Researcher: The target is a bAvd-like domain-containing protein from Bacteria, and the binder is a nanobody. Residues are numbered sequentially along each chain as shown.
Target sequence: MRSYDTYKRIVDVTIDLPKRWKYGIGLSIEQSILSCLEELVMAKNAPRSLKAAYLIRASSHLEVTTLKMRLLLELKLANETKIFQIQANLEEIGRMLGGWLKSTQSL
Starting binder sequence: QVQLQESGGGLVQAGGSLRLSCAASGSDSSLKGMGWYRQAPGKQREFVAISIEGGTYYAGSVKGRFTISRDNAKNTVYLQMNSLEPEDTAVYYCNVWRSFQQYWGQGTQVTVSA

Co-folded model of the target and the binder:
């Protein structure tokens, strides 16, 4: 649920990018967050013994998404406030995934 | 946790070239982002270039002159700096990302004389 809301916020930023960036870095960002969502759905539905693999992949896609959002800021391609808010949401999701992964591995 | 070893800085004449290297250790997997920032005296640290999984990106001031590359097997990132100008004089910092945290090298001085 929270990841879907973050996806929507990301699309609000990428849709406003200049055309040449929209289909480059913009599409790349959208694909990364969508991949994260897909892995999360798989993790939710998987048997406990398989959840960790999906969560690790989701976390990797999430980290890459976060870096690409920062890149928009570094290249001055989007509103700073919107980027900051999205990054905060992504970092929070990352902490939640870390906790979920840890509980799944029961160490 | 991640340890960074930078090298390749120095003094060069305008128009010359340098190649910076940064090797990351203490990680058992490929890092998601490896890149370079720089800081000239009295100025804020600024973005130079980054290699993200599947793509490379540059600040406008260095695009076309600098090339970033990486060797994932060695967790090493390189910055080839061509057509150097005095305005490129700065301490160059390696920057890597792991688990939503940034790690910074100690920096290497690049000085471009007129």
């Amino acid at each position: 649920m929270r990841s879907y809301d973050t996806y929507k916020r990301i699309v609000d930023v990428t849709i406003d990018l200049p055309k040449r960036w929209k289909y480059g870095i913009g599409l790349s960002i959208e694909q990364s967050i969508l991949s994260c969502l897909e892995e999360l759905v798989m993790a939710k539905n998987a048997p406990r013994s398989l959840k960790a693999a999906y969560l690790i992949r989701a976390s990797s896609h999430l980290e890459v998404t976060t870096l690409k959002m920062r890149l928009l800021l570094e290249l001055k391609l989007a509103n700073e406030t919107k980027i900051f808010q999205i990054q905060a949401n992504l970092e929070e999701i990352g902490r939640m995934l870390g906790g979920w992964l840890k509980s799944t591995q029961s160490l | 946790q991640v340890q960074l070893q930078e090298s390749g800085g120095g003094l060069v004449q305008a128009g010359g070239s340098l190649r910076l290297s940064c090797a990351a250790s203490g990680s058992d997997s490929s890092l998601k982002g490896m890149g370079w920032y720089r800081q000239a005296p009295g100025k804020q640290r600024e973005f130079v270039a980054i290699s993200i999984e599947g793509g490379t990106y540059y600040a406008g001031s260095v695009k076309g002159r600098f090339t970033i590359s990486r060797d994932n097997a060695k967790n090493t990132v390189y910055l080839q700096m061509n057509s150097l100008e005095p305005e490129d004089t700065a301490v160059y910092y390696c920057n890597v990302w792991r688990s939503f945290q940034q790690y910074w090298g100690q920096g290497t001085q690049v000085t471009v004389s007129a």
How does the starting design sit?

Modeller: Every structure and outcome we discuss is computed; none is a laboratory measurement, so whether any of these designs really binds is unknown. In the model, the nanobody lies against helical surface of the target. From CDR2, Ile50 and Tyr57 pack on the target's Leu71, Tyr57 also reaches target Ile25, and Ile52 covers target Leu67 and Lys68. From CDR3, Trp97 lies on target Leu67 and Arg70, the backbone of Ser99 hydrogen-bonds to target Glu63, and Phe100 packs among target Leu62, Glu63, Thr66 and Gly94. Lys32 in CDR1 hydrogen-bonds to target Ser60 and packs on Ser60, Glu63 and Val64. Two framework residues help: Tyr37 hydrogen-bonds to target Arg70 and Glu74, and Phe47 packs on target Leu71 and Glu74.

Researcher: Step one combines E53R in CDR2 with S99Y and F100N in CDR3. What happens?

Modeller: The set is predicted to be harmful, so the starting design remains the running best. Phe100 had its broad packing and Ser99 its backbone hydrogen bond to target Glu63, while Glu53 only grazed target Val64. The variant's pose is too uncertain to read new contacts. One likely factor is that Asn100 is smaller and more polar than the phenylalanine it replaces, but the three edits can't be separated.

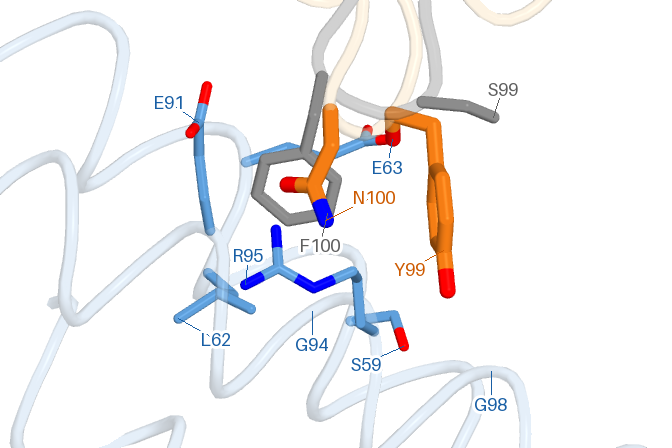
Edits F100N and S99Y near target Leu62, Glu63 and Gly94, with the old side chains gray, the new ones orange and the target's residues blue. Each close-up shows one of several predicted models, with close polar atoms joined by dashes; some don't hold up in repeat predictions, and the text doesn't count them.

Researcher: Step two is G33R in CDR1 with S99A in CDR3. Where does that land?

Modeller: It comes out behind the running best in the prediction and is not carried forward. Gly33 has only a slight contact with target Leu67, and Ser99 offers its backbone to target Glu63. Neither new residue has a reliable placement. Arginine is far larger than glycine, so crowding may contribute; the pair leaves that open.

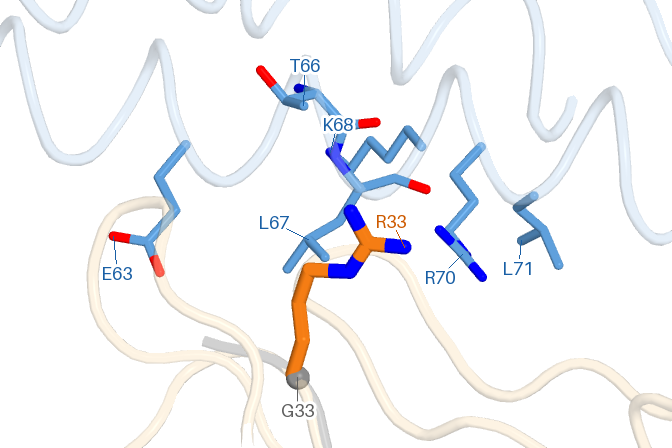
Edit G33R, laid onto the earlier design's pose, near target Glu63, Leu67 and Arg70.

Researcher: Step three pairs I50Q in CDR2 with R98T in CDR3. Better or worse?

Modeller: Worse: the predicted effect is negative, and the running best stands. Ile50 packs on target Leu71, whereas Arg98 makes only marginal contact with target Glu63. The model can't settle how the variant sits. Glutamine is polar where isoleucine met a greasy leucine, which may be part of the cost.

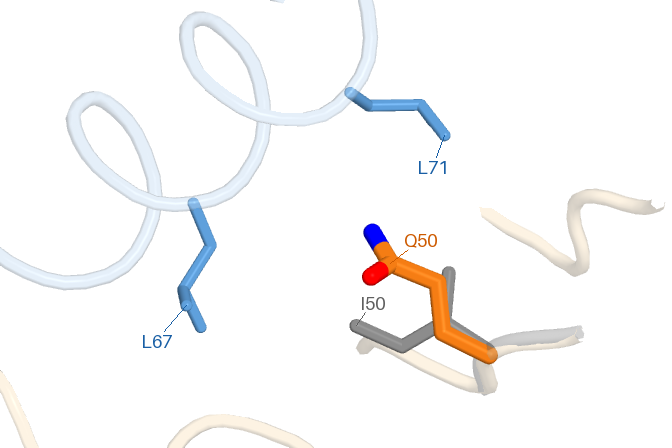
Edit I50Q, laid onto the earlier design's pose, beside target Leu67 and Leu71.

Researcher: Step four stays within CDR2, with I52T and Y58L. What is the verdict?

Modeller: Harmful, by the prediction, so nothing changes in the running best. Ile52 covers target Leu67 and Lys68; Tyr58 has little more than a passing contact with target Leu75. The new contacts can't be read with confidence. Threonine is smaller and more polar than isoleucine, so weaker packing on Leu67 is a plausible contributor.

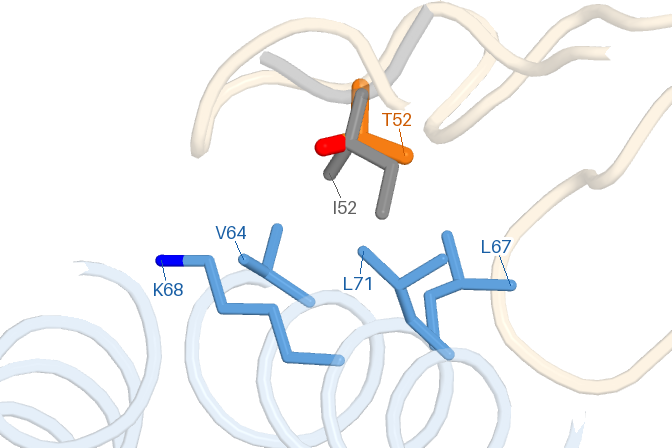
Edit I52T, laid onto the earlier design's pose, near target Leu67 and Lys68.

Researcher: Step five touches all three loops: G33L in CDR1, Y57F in CDR2 and F100G in CDR3. How does it fare?

Modeller: It falls behind the running best in the prediction and is dropped. Tyr57 packs on target Ile25 and Leu71, Phe100 spans target Leu62 to Gly94, and Gly33 scarcely meets Leu67. No dependable pose emerges for the variant. Glycine has no side chain to replace the ring of Phe100, probably a real loss, though G33L and Y57F may matter too.

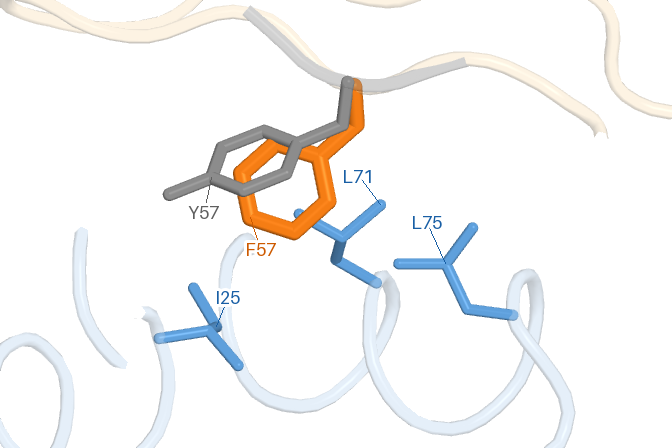
Edit Y57F, laid onto the earlier design's pose, near target Ile25, Leu71 and Leu75.

Researcher: Step six is K32A in CDR1 together with R98H in CDR3. What does the prediction say?

Modeller: The pair is predicted to be helpful, and this design becomes the running best. Its contacts look thinner, not richer: Lys32 gives up its hydrogen bond to target Ser60 and its packing on Ser60 and Val64, leaving Ala32 packed on target Glu63 alone. His98, like Arg98, only brushes Glu63. The contacts therefore don't explain the gain, and it can't be assigned to either edit.

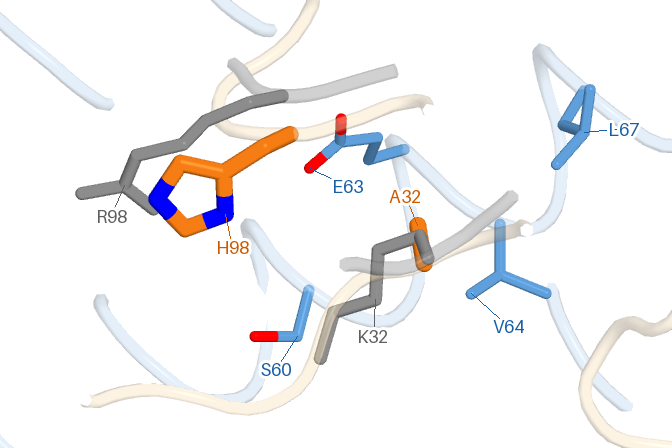
Edits K32A and R98H near target Ser60, Glu63 and Val64.

Researcher: Step seven changes CDR3 twice, H98D and Q101L. Does the running best move?

Modeller: No; the edits are predicted to be harmful. Asp98 keeps the same marginal contact with target Glu63 that His98 had, while Leu101 loses the slight one Gln101 made there. An aspartate beside a glutamate sets two negative charges near each other, which may be unfavorable, though Q101L could share the blame.

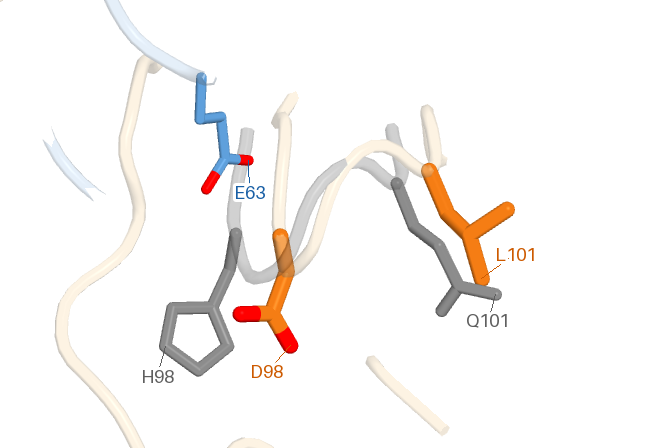
Edits H98D and Q101L beside target Glu63.

Researcher: Step eight joins Y57E in CDR2 to S99W in CDR3. What is the effect?

Modeller: Strongly negative in the prediction, so the running best is kept. Tyr57 packs on target Ile25 and Leu71, and Ser99 hydrogen-bonds through its backbone to target Glu63. With the edits in, the pose is no longer trustworthy. Glutamate brings a charge to a hydrophobic contact, a likely penalty, but tryptophan at 99 is a large change as well.

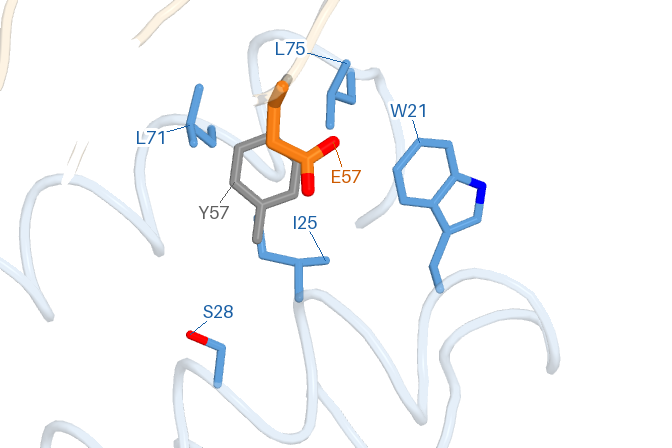
Edit Y57E near target Ile25, Leu71 and Leu75.

Researcher: Step nine has I50E and Y57E in CDR2 and W97M in CDR3. Where does it come out?

Modeller: Far behind the running best in the prediction, and it goes no further. Ile50 and Tyr57 both pack on target Leu71, and Trp97 on target Leu67 and Arg70. The variant's own contacts remain unresolved. Two acids now face a surface that hydrophobic side chains had covered, which probably hurts; W97M also removes an aromatic ring, and its share is unknown.

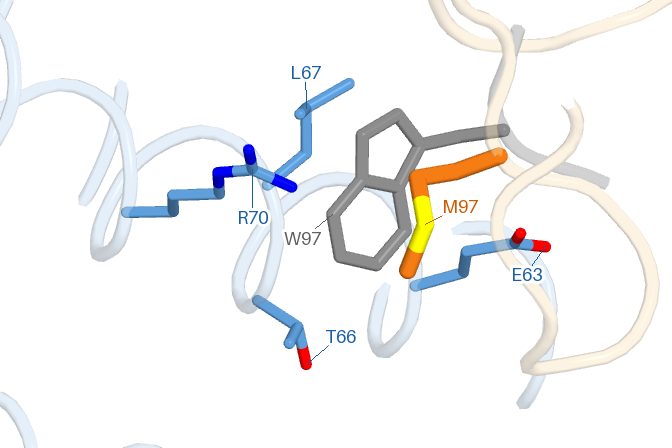
Edit W97M, laid onto the earlier design's pose, near target Leu67 and Arg70.

Researcher: Step ten is a CDR2 pair, I52K and E53Q. And the outcome?

Modeller: It is predicted to be very harmful, leaving the running best in place. Ile52 packs on target Leu67 and Lys68, and in this design the backbone of Glu53 hydrogen-bonds to Lys68. What replaces those contacts is unclear. Lys52 would add positive charge close to the target's own lysine, a plausible source of repulsion, but the edits are not tested apart.

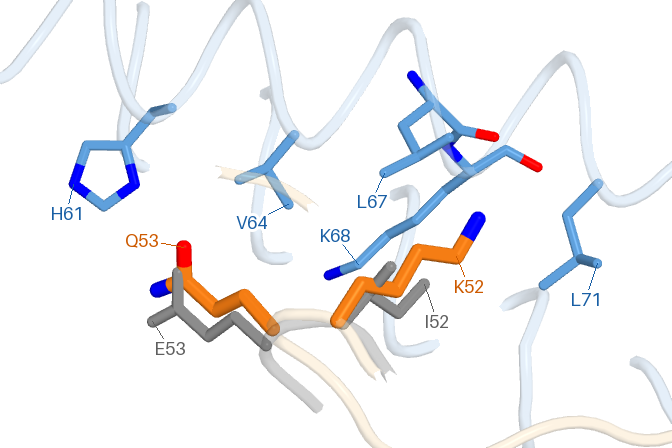
Edits I52K and E53Q, laid onto the earlier design's pose, near target Leu67 and Lys68.

Researcher: Step eleven sets L31I in CDR1 beside Q102D in CDR3. How does it compare?

Modeller: It comes out ahead in the prediction and becomes the running best. Gln102 hydrogen-bonds to target Arg70; Asp102 forms a salt bridge with it, and opposite charges are a sensible reason for a gain. Position 31 has no steady target contact before or after. Nearby, Asn95 gains a hydrogen bond to Arg70. Trp97 now hydrogen-bonds to the backbone of target Glu63 and packs on that residue, but leaves Arg70, and Phe100 loses a backbone hydrogen bond to Glu63.

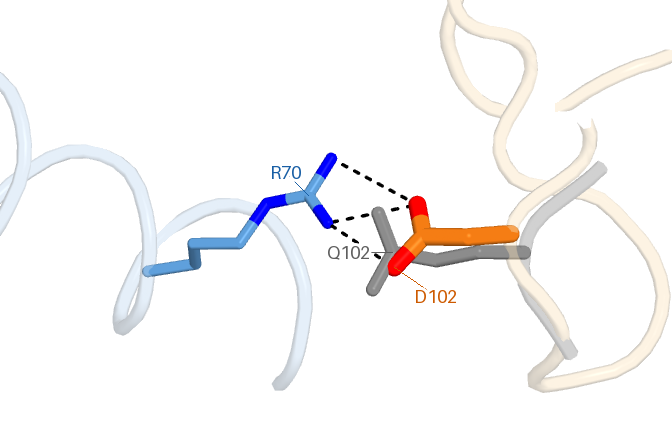
Edit Q102D beside target Arg70.

Researcher: Step twelve makes three edits: A32S in CDR1, with I52Y and Y57W in CDR2. What follows?

Modeller: A large predicted loss, so the running best holds. Ala32 packs on target Glu63, Ile52 on target Leu67 and Lys68, and Tyr57 on target Ile25 and Leu71. None of the replacements settles into a confident position. Both CDR2 edits introduce bulkier side chains, so poor fit is a reasonable suspicion, with no way to say which matters most.

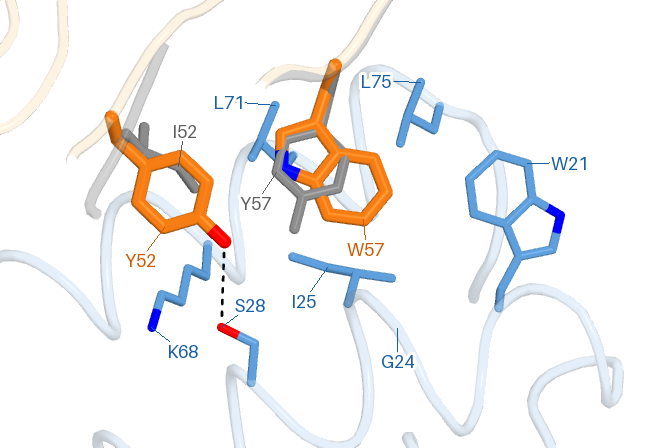
Edits Y57W and I52Y near target Ile25, Lys68 and Leu71.

Researcher: Step thirteen has G55A in CDR2, then W97F and S99N in CDR3. What is predicted?

Modeller: The predicted effect is positive, and the design is carried forward as the running best. Phe97 keeps the packing on target Glu63, Thr66 and Leu67 but loses tryptophan's hydrogen bond to the backbone of Glu63. Asn99 preserves the backbone hydrogen bond to Glu63, and the backbone of Phe100 regains its own. Position 55 has no steady target contact either way. The mixed contacts don't show which edit brings the gain.

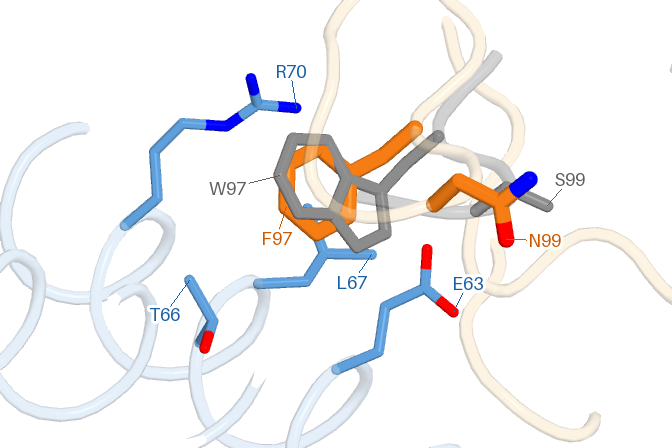
Edits W97F and S99N near target Glu63, Thr66 and Leu67.

Researcher: Step fourteen combines Y57W in CDR2 with F100K in CDR3. Does it help?

Modeller: It does not; the prediction places it behind the running best. Trp57 keeps target Ile25 and Leu71 and adds Gly24. Lys100 retains the backbone hydrogen bond to target Glu63 but loses all the side-chain packing Phe100 had on Leu62, Glu63 and Thr66. Exchanging an aromatic ring for a charged chain is the likelier cost, although Y57W isn't cleared.

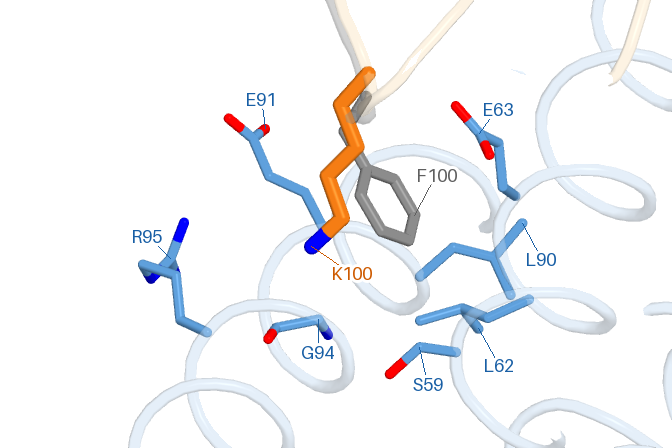
Edit F100K near target Leu62, Glu63 and Gly94.

Researcher: Step fifteen restores tryptophan with F97W and adds F100T, both in CDR3. What now?

Modeller: The pair is predicted to be harmful and is set aside. Trp97 holds target Glu63, Thr66 and Leu67 and picks up Arg70. Thr100 keeps its backbone hydrogen bond and some packing on Glu63 but no longer covers Leu62 or Thr66. The smaller side chain at 100 probably accounts for some of the loss.

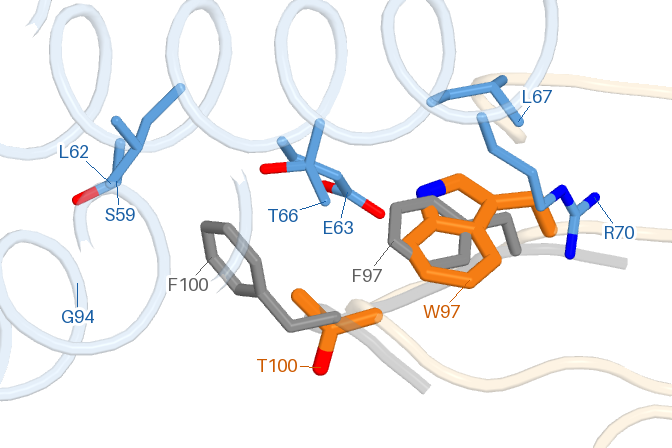
Edits F97W and F100T near target Leu62, Thr66 and Arg70.

Researcher: Step sixteen is confined to CDR1, with A32N and G33I. What is the result?

Modeller: Far worse than the running best in the prediction, despite some added packing. Ile33 now covers target Glu63, Val64 and Leu67, and Ile52 gains Val64. Against that, Asn32 loses Ala32's contact with Glu63, Glu53 loses a salt bridge with target Lys68, and Phe100 loses its backbone hydrogen bond to Glu63. The larger side chain at 33 may disturb its surroundings, but the pair doesn't prove it.

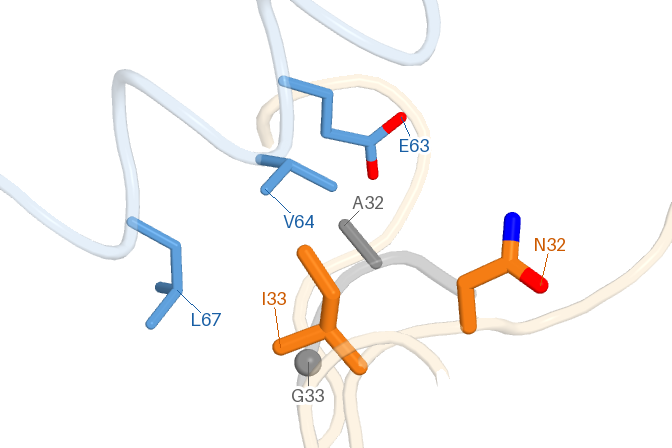
Edits G33I and A32N near target Glu63, Val64 and Leu67.

Researcher: Step seventeen includes D28G in CDR1, and F97W and Q101R in CDR3. Any shift?

Modeller: Practically none: the set is predicted to be harmless, and the running best stays. Trp97 keeps Phe97's packing on target Glu63, Thr66 and Leu67 and adds a hydrogen bond to the backbone of Glu63. Positions 28 and 101 have no steady target contact before or after. Phenylalanine and tryptophan are both large aromatics, which may be why they look interchangeable here.

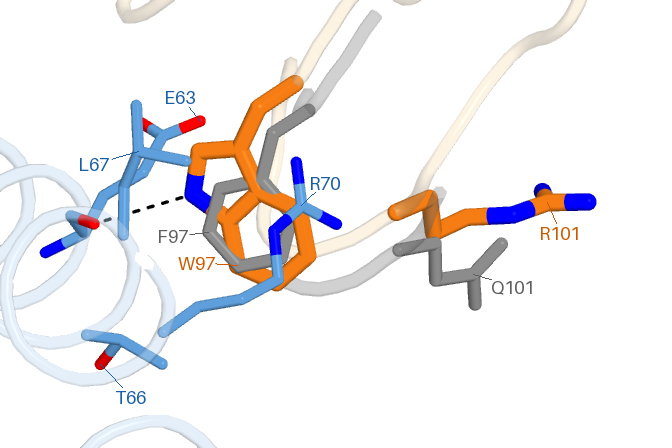
Edits F97W and Q101R near target Glu63, Leu67 and Arg70.

Researcher: Step eighteen brings I52Y in CDR2 and N99K in CDR3. How does that read?

Modeller: As a severe predicted loss, and the edits are not kept. Ile52 packs on target Leu67 and Lys68, while Asn99 hydrogen-bonds through its backbone to target Glu63. The variant has no pose firm enough to show what takes their place. Tyrosine is bulkier and more polar than isoleucine, so a poorer fit is plausible, but N99K is a second suspect.

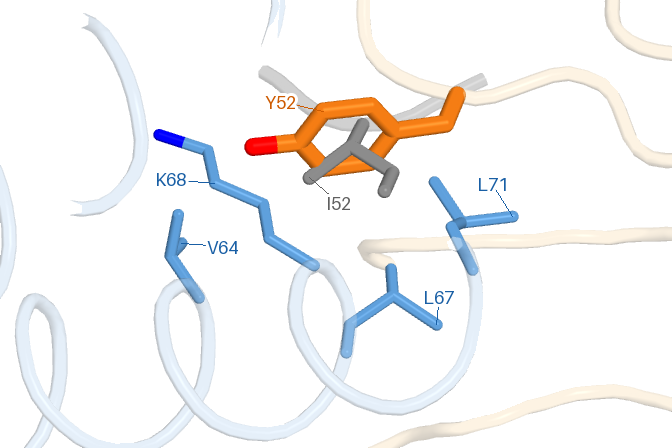
Edit I52Y near target Val64, Leu67 and Lys68.

Researcher: Which design stands at the end?

Modeller: The one from step thirteen. It carries K32A, R98H, L31I, Q102D, G55A, W97F and S99N, and is predicted to be far better than the starting design, with moderate confidence in its interface.
Final binder sequence: QVQLQESGGGLVQAGGSLRLSCAASGSDSSIAGMGWYRQAPGKQREFVAISIEGATYYAGSVKGRFTISRDNAKNTVYLQMNSLEPEDTAVYYCNVFHNFQDYWGQGTQVTVSA

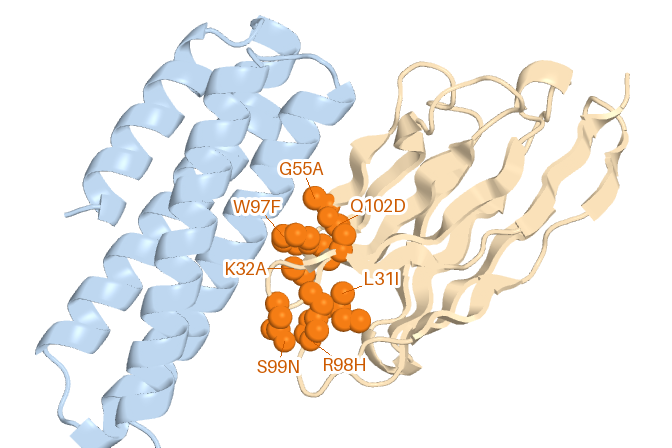
The whole final complex, with the target pale blue, the binder pale orange and the side chains that differ from the start shown as orange spheres.

Researcher: What, then, does this target want from a binder?

Modeller: The predictions favor a hydrophobic core flanked by a few well-placed polar contacts. In CDR2, they favor keeping Ile50 and Ile52 against target Leu67 and Leu71, and Tyr57 against Ile25 and Leu71. Polar or charged replacements at 50 and 52 appear only in losing sets, as does tyrosine at 52. At 57, phenylalanine, tryptophan and glutamate all sit in losing sets too, so tyrosine is the safer choice, though no edit there is tested alone.

In CDR3, a large aromatic suits position 97, where phenylalanine and tryptophan look equivalent. Phenylalanine is favored at 100, over target Leu62 and Thr66; asparagine, glycine, lysine and threonine all accompany losses. An acid at 102 suits target Arg70, and asparagine is acceptable at 99, where the backbone meets Glu63. Framework Tyr37 and Phe47 also contribute contacts near target Glu74, but remain untested.

The predictions advise against side chains larger than glycine at 33, and against aspartate at 98, near Glu63. Small alanine at 32 is favored with histidine at 98, but their separate effects are unknown. Glu53 is worth keeping for its salt bridge with Lys68, with similar caution: its replacements, too, are tried only in company.